# Mutational analysis of a minibinder against KorC

Target, the bacterial transcriptional regulator KorC: MEENKSYPPTIRPECFLSYGAGWVRPTPQEIRSLLGIVGLNGSQVASLTGVKDSRQVRRWIGGDALISFAAWAILVDYAGFGKIWAV

Starting design, a 70-residue minibinder: SELERLARRFWNAYREHLKKIAGKLSEKEIKKFVEKAVKENAKELAGLTEVAKFIKIYQSVVKLIKKANQ

Predicted complex (target, then binder):
């Protein structure tokens, strides 16, 4: 049984910090976990996050490209976890 | 109270992680930061899912920890 039932079990809490507060870039596995919660296909994810197409999304989950803070933050908010960006 | 129970659930879920980033702070001091974070954000926390509440509380606690370790 997960001790933190309210967090996705495979996403480190530092991935939810704002950029300036020490945001840690999620691993491909953590990105896959969040995308599973979001429930969109690759094209929808690309449209939501403002990247070119689903190929870029596949590169994130395959480890061939690094996800930006902005793209990640949009996905977090869409998942219902709230806005993680802050000034 | 509801806020006290929320703080306890958050602490139980995050205590090992918070100890790792505590710097010079004691466990007691970090627990007080958790209580403070919950109280300071009470209005915003209302109506959020548990995951969103925990994320908000965590952000607030980390800010307090960093300020205290400056």
């Amino acid at each position: 049984m997960e001790e933190n039932k309210s967090y996705p079990p495979t996403i480190r809490p530092e991935c939810f910090l704002s950029y300036g507060a020490g945001w840690v870039r999620p691993t491909p596995q953590e990105i896959r976990s969040l995308l599973g919660i979001v429930g969109l296909n690759g094209s929808q994810v690309a449209s939501l996050t403002g990247v070119k197409d689903s190929r870029q999304v596949r590169r994130w989950i395959g480890g061939d490209a690094l996800i930006s803070f902005a793209a990640w933050a949009i996905l977090v908010d869409y998942a219902g976890f709230g806005k993680i960006w802050a000034v | 109270s509801e806020l006290e129970r929320l703080a306890r659930r958050f602490w139980n879920a995050y205590r090992e992680h918070l100890k790792k980033i505590a710097g010079k702070l004691s466990e007691k001091e970090i627990k007080k930061f958790v209580e403070k974070a919950v109280k300071e954000n009470a209005k915003e926390l209302a109506g959020l899912t548990e995951v969103a509440k925990f994320i908000k509380i965590y952000q607030s606690v980390v800010k307090l920890i960093k300020k205290a370790n400056q």

The site on KorC included the helical residues Pro13, Glu14, Phe16 and Ala21, the loop residues Leu17 and Phe81, and part of the N-terminal segment. It offered largely nonpolar side chains alongside backbone groups available for hydrogen bonding. The starting binder met this surface with helices 1 and 3.

Every structure and binding outcome described here was predicted by computation, and none was measured. Each trial was made from, and compared with, the best design so far, termed the incumbent.

## Trial 1: Y14N/V51N

Y14N/V51N scored below the starting design and was discarded. Binder Tyr14, in helix 1, had rested against target Tyr7 and Pro13, and binder Val51, in helix 3, against target Ser6 and Phe81. With asparagine at both positions, the binder could not be placed reliably. Lost nonpolar packing was a plausible cause, although neither mutation was isolated.

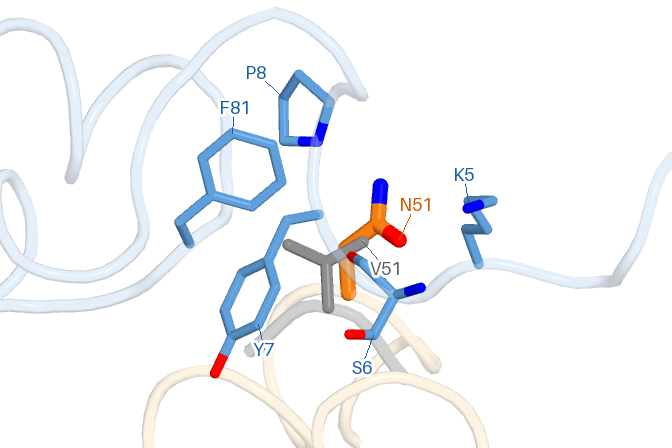
V51N near target Lys5, Ser6, Tyr7, Pro8 and Phe81, with the old side chain gray, the new one orange and target residues blue. The close-ups each come from a single predicted structure, whose polar contacts are dashed; only those that persist from model to model count as bonds in the text.

## Trial 2: E50W/K66G

Predicted binding was reduced by E50W/K66G, and the starting design stayed. In helix 3, Glu50 had contacted target Ser6, while Lys66 had hydrogen-bonded to the backbone of target Ala21. The variant had no well-defined binding mode. Glycine cannot replace that side-chain bond, but the bulk of tryptophan may also have contributed.

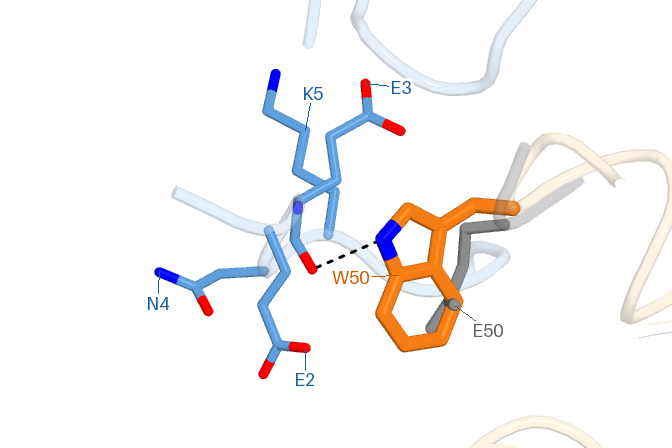
E50W near target Glu2, Glu3, Asn4 and Lys5, with the old binder overlaid on the new pose.

## Trial 3: E50L/F54Q

E50L/F54Q gave a poorer predicted binder and was dropped. Both original helix 3 residues had touched target Ser6, and Phe54 had also lain against target Tyr7. The new complex was too uncertain to assign contacts. Exchanging an aromatic ring for a polar amide may have weakened this patch, though the leucine could equally have been responsible.

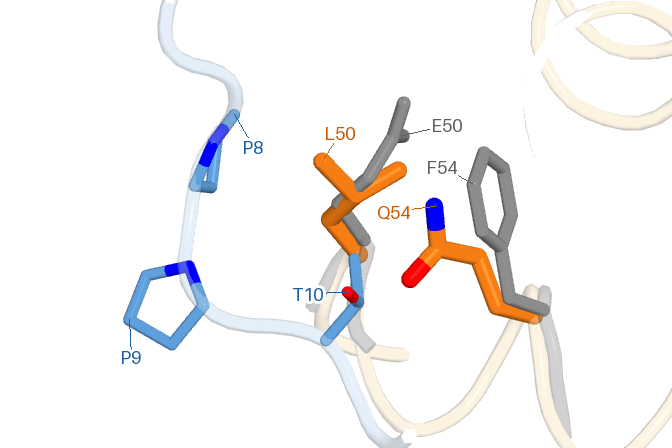
E50L/F54Q near target Pro8, Pro9 and Thr10, with the old binder overlaid on the new pose.

## Trial 4: F54V

F54V alone was predicted to be damaging and was not kept. Once the ring that had met target Ser6 and Tyr7 was removed, no dependable placement emerged. Valine is also nonpolar, so the result suggested that size, shape or helix propensity mattered at this position.

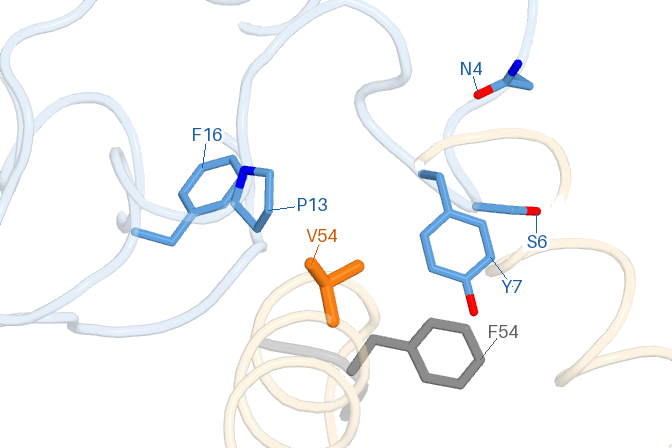
F54V with target Asn4, Ser6, Tyr7, Pro13 and Phe16.

## Trial 5: Y58F

Y58F greatly improved predicted binding and became the incumbent. In helix 3, Tyr58 had sat against target Pro13 and Leu17; phenylalanine kept both contacts and added target Glu14. The mutation removed only a hydroxyl, which is costly to bury without a partner. Its removal probably let the ring settle better into this mostly nonpolar patch.

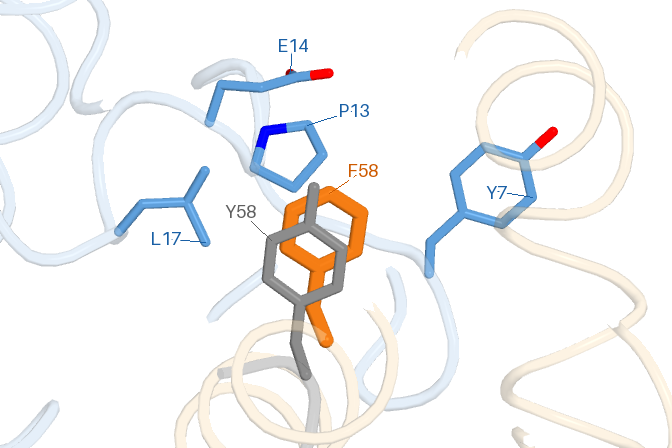
Y58F with target Tyr7, Pro13, Glu14 and Leu17.

## Trial 6: H17E

H17E scored far below the Y58F incumbent and was rejected. His17, in helix 1, had contacted target Pro13 and Glu14, whereas the glutamate variant could not be positioned with confidence. A likely explanation was repulsion from target Glu14, together with loss of ring packing against the proline.

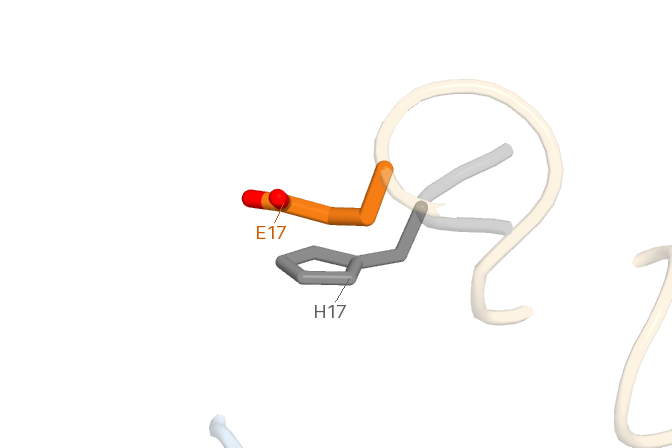
H17E, with the old binder overlaid on the new pose and no target residue near enough to draw.

## Trial 7: K66A

K66A was predicted to be strongly damaging, so the incumbent stood. Alanine could not supply the hydrogen bond from Lys66 to the backbone of target Ala21, and the modelled complex became unreliable. This suggested that the bond anchored the C-terminal end of helix 3.

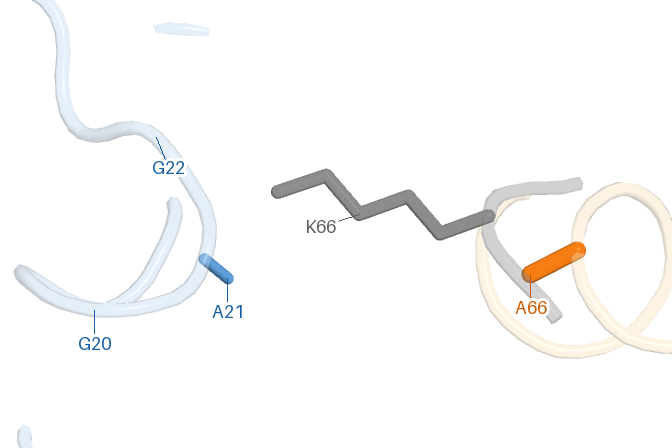
K66A with target Gly20, Ala21 and Gly22.

## Trial 8: K66E

K66E produced a much poorer predicted binder and was set aside. Again, no trustworthy pose was obtained. Glutamate is longer and more polar than alanine, but its carboxylate cannot donate a hydrogen bond, so it presumably could not replace lysine at the backbone carbonyl of target Ala21.

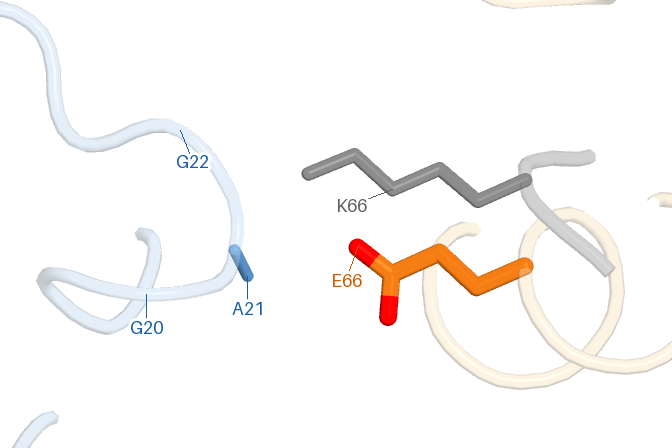
K66E with target Gly20, Ala21 and Gly22.

## Trial 9: Y14Q/F58Y

Y14Q/F58Y reduced predicted binding and was not carried forward. Binder Tyr14 had touched target Pro13, and binder Phe58 had covered Pro13, Glu14 and Leu17. The variant adopted a different pose: Gln14 hydrogen-bonded to the backbone of target Ala79 and Gly80 and contacted Phe81, while Tyr58 lay against target Ile37 and Phe81. These new contacts apparently did not compensate for leaving the Pro13 patch. Reversing Y58F may have been enough to explain the decline.

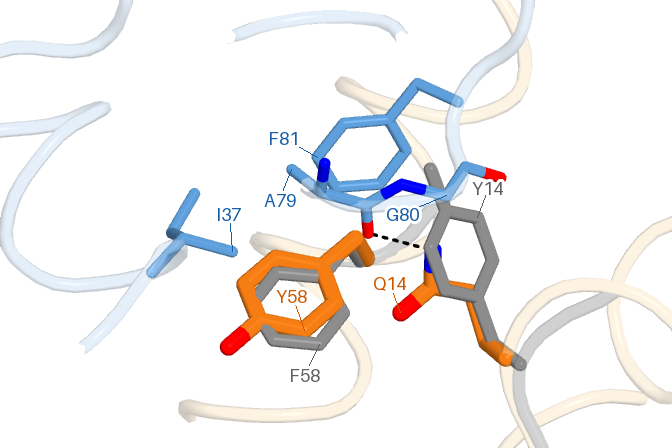
Y14Q/F58Y near target Ile37, Ala79, Gly80 and Phe81, with the old binder overlaid on the new pose.

## Trial 10: H17E/I55G

H17E/I55G scored far below the incumbent and was discarded. Binder His17 had met target Pro13 and Glu14, and Ile55, in helix 3, had packed against target Phe16 and Phe81. The variant's placement was uncertain. Because H17E alone had been strongly damaging, this trial did not reveal the cost of the glycine.

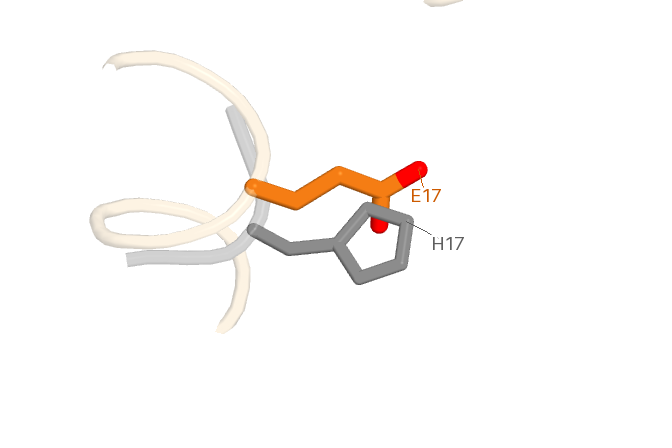
H17E in the double mutant, with the old binder overlaid on the new pose and no target residue near enough to draw.

## Trial 11: F33L/V51D

F33L/V51D was predicted to be advantageous, and both mutations joined Y58F in the incumbent. Position 33, in helix 2, made no consistent target contact before or after. Val51 had contacted target Phe81, whereas Asp51 lay against target Tyr7 and Pro8. The contacts did not clearly explain the gain, and an indirect effect of Leu33 on the binder's fold could not be excluded.

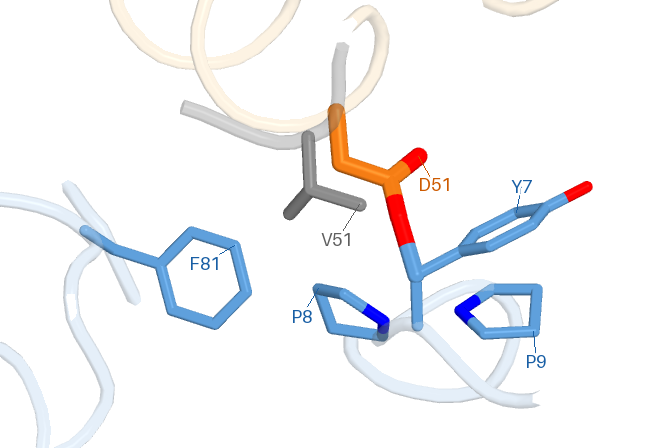
V51D with target Tyr7, Pro8, Pro9 and Phe81.

## Trial 12: I55L

I55L gave a poorer predicted binder, and isoleucine was retained. Leucine kept the contact with target Phe16 but exchanged Phe81 for Tyr7 and Pro13. The binder shifted, and its Lys66 rested against target Ala21 without the backbone hydrogen bond. Since the two side chains are isomers, the position appeared sensitive to shape as well as hydrophobicity.

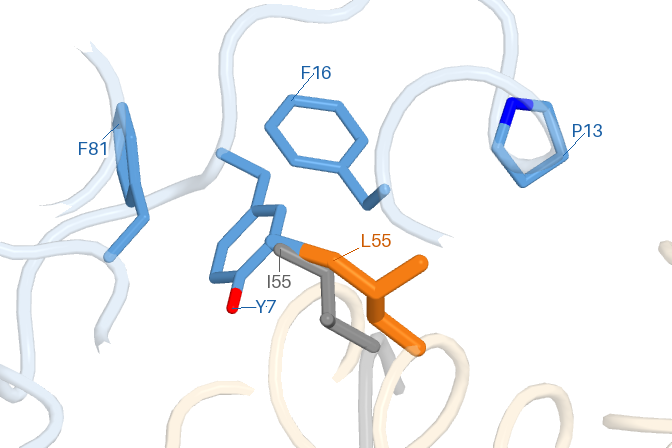
I55L with target Tyr7, Pro13, Phe16 and Phe81.

## Trial 13: K24G/D51P

Predicted binding was reduced by K24G/D51P, and neither mutation was kept. Binder position 24, in a loop, had no persistent target contact in either form. Pro51 preserved the contact with target Tyr7 and traded Pro8 for Phe81. Proline may have constrained the start of helix 3, or glycine may have loosened the loop; the contacts did not distinguish these possibilities.

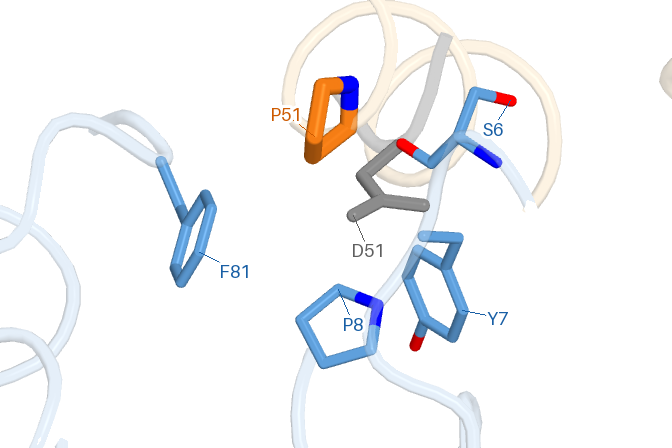
D51P with target Ser6, Tyr7, Pro8 and Phe81.

## Trial 14: Q59M

Q59M scored below the incumbent and was rejected. Gln59, in helix 3, had hydrogen-bonded to the backbone of target Phe16. Methionine instead packed among target Phe16, Val76, Phe81, Gly82 and Ile84, and the pose shifted.

Binder Asp51 gained a hydrogen bond to target Thr10, and binder Lys56 another to the backbone of target Gly80. Meanwhile, binder Phe58 exchanged target Glu14 for Phe16, and binder Lys66 lost its bond to target Ala21. The original backbone bonds, and the alignment they supported, seemed more valuable than the added contacts.

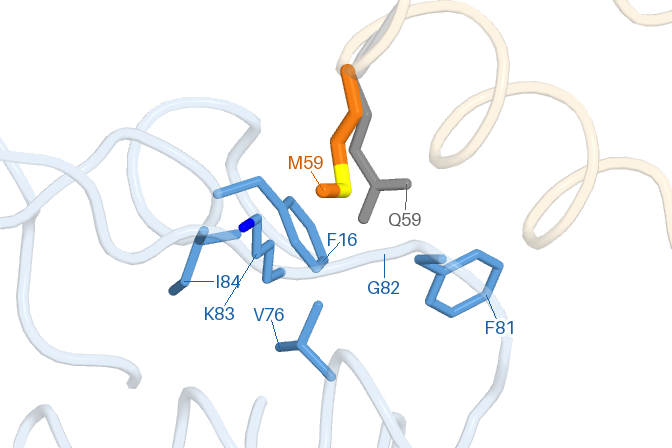
Q59M near target Phe16, Val76, Phe81, Gly82, Lys83 and Ile84, with the old binder overlaid on the new pose.

## Trial 15: A52S/V62A

A52S/V62A, both in helix 3, was predicted to be damaging and was dropped. Position 52 only grazed target Phe81 as either alanine or serine. Val62 had packed against target Leu17, which the shorter alanine scarcely reached. The binder shifted and lost the bond from its Lys66 to target Ala21. Weaker packing at Leu17 was a plausible cause, but the mutations were not tested separately.

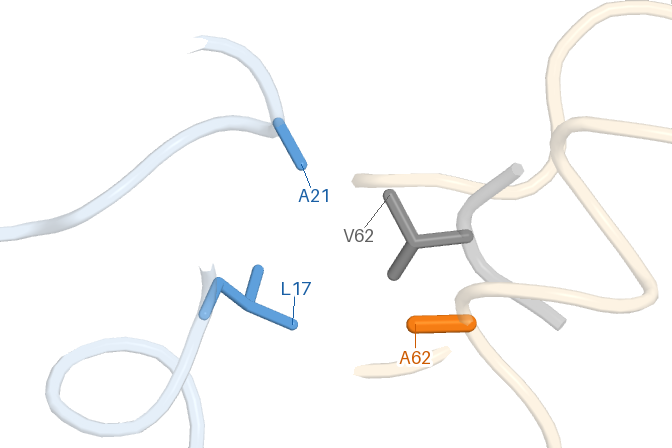
V62A with target Leu17 and Ala21.

## Trial 16: D51Y

D51Y gave a better predicted binder and entered the incumbent. Where aspartate had contacted target Tyr7 and Pro8, tyrosine reached Pro9, Ile37 and Phe81. Binder Ile55 also gained contact with target Pro13. The large ring probably helped by bridging nonpolar residues from distant parts of the target chain.

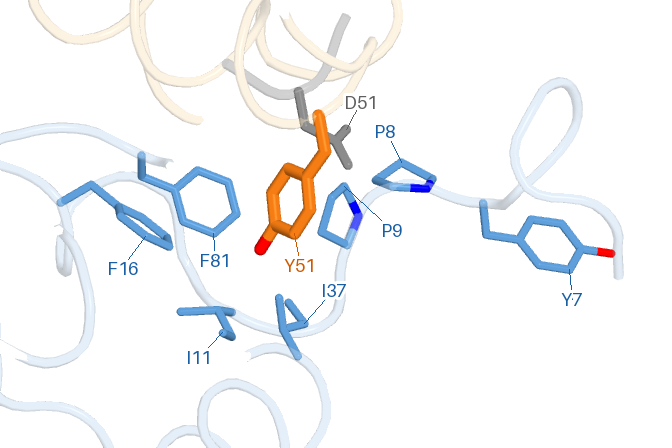
D51Y with target Tyr7, Pro8, Pro9, Ile11, Phe16, Ile37 and Phe81.

## Trial 17: I55T

I55T sharply reduced predicted binding and was not adopted. Isoleucine had fitted against target Pro13, Phe16 and Phe81, whereas threonine made only marginal contact with Phe16, Phe81 and Ile84. Binder Tyr51 also lost target Ile37. Threonine shares isoleucine's branching near the backbone, but was probably too small and polar for this aromatic surface.

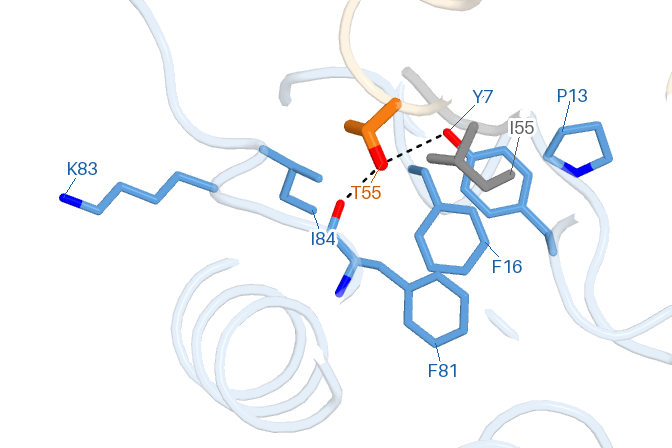
I55T with target Tyr7, Pro13, Phe16, Phe81, Lys83 and Ile84.

## Trial 18: K66Y

K66Y left predicted binding essentially unchanged, and the incumbent kept lysine. Tyrosine preserved the hydrogen bond to the backbone of target Ala21 and also packed against that residue, while binder Tyr51 lost contact with target Ile37. Taken with the alanine and glutamate results, this suggested that position 66 needed a long hydrogen-bond donor, with positive charge being optional.

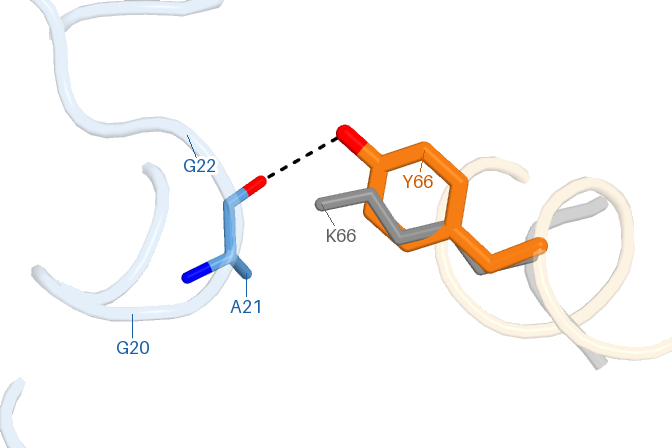
K66Y with target Gly20, Ala21 and Gly22.

## Trial 19: I55G

I55G alone scored far below the incumbent and was discarded. Without the side chain that had engaged target Pro13, Phe16 and Phe81, no reliable complex was predicted. Glycine probably left a gap in the middle of the interface and may also have destabilized helix 3.

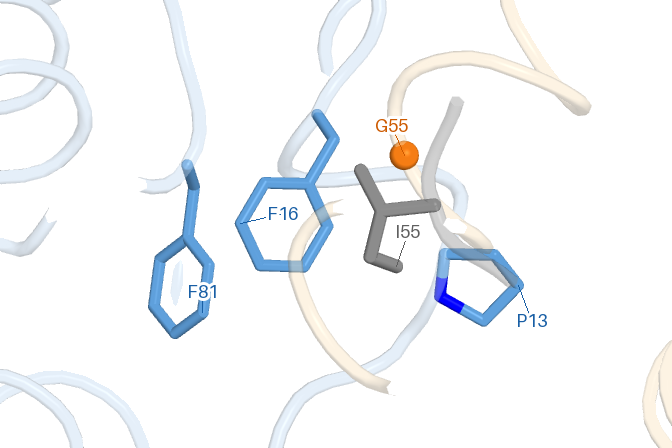
I55G with target Pro13, Phe16 and Phe81.

## Final design

The best design was the incumbent from trial 16, which carried F33L/V51Y/Y58F relative to the start. It was a far better predicted binder than the starting design, and its interface was modelled with confidence.

Final sequence: SELERLARRFWNAYREHLKKIAGKLSEKEIKKLVEKAVKENAKELAGLTEYAKFIKIFQSVVKLIKKANQ

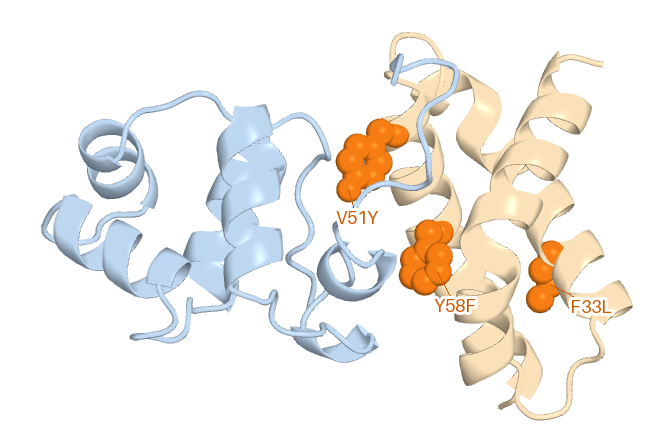
The final complex, with KorC pale blue, the binder pale orange and side chains that differ from the start as orange spheres.

## What the predictions favored against KorC

The predictions favored a closely fitted nonpolar face on binder helix 3. Phenylalanine at position 58, against target Pro13, Glu14 and Leu17, was much preferred to tyrosine. Isoleucine at 55, against target Pro13, Phe16 and Phe81, scored above leucine and far above threonine or glycine. Tyrosine at 51 extended this face to target Pro9 and Ile37. Binder Ala52 and Val62 completed it at target Phe81 and Leu17, although their individual contributions were not resolved.

Hydrogen bonds to the target backbone appeared to hold this face in register. The predictions favored glutamine at binder position 59 for target Phe16, and a long donor at 66, either lysine or tyrosine, for target Ala21. In binder helix 1, Tyr14 and His17 lay against target Pro13, and His17 also hydrogen-bonded to target Glu14 in the final model.

The predictions argued against glutamate at binder positions 17 and 66, a short side chain at 66, and small or polar residues at 55. Valine at 54 was also disfavored in the starting design, although Phe54 was not among the final contacts. New contacts did not by themselves improve predicted binding: the variants that gained them in a shifted or different pose scored below the incumbent.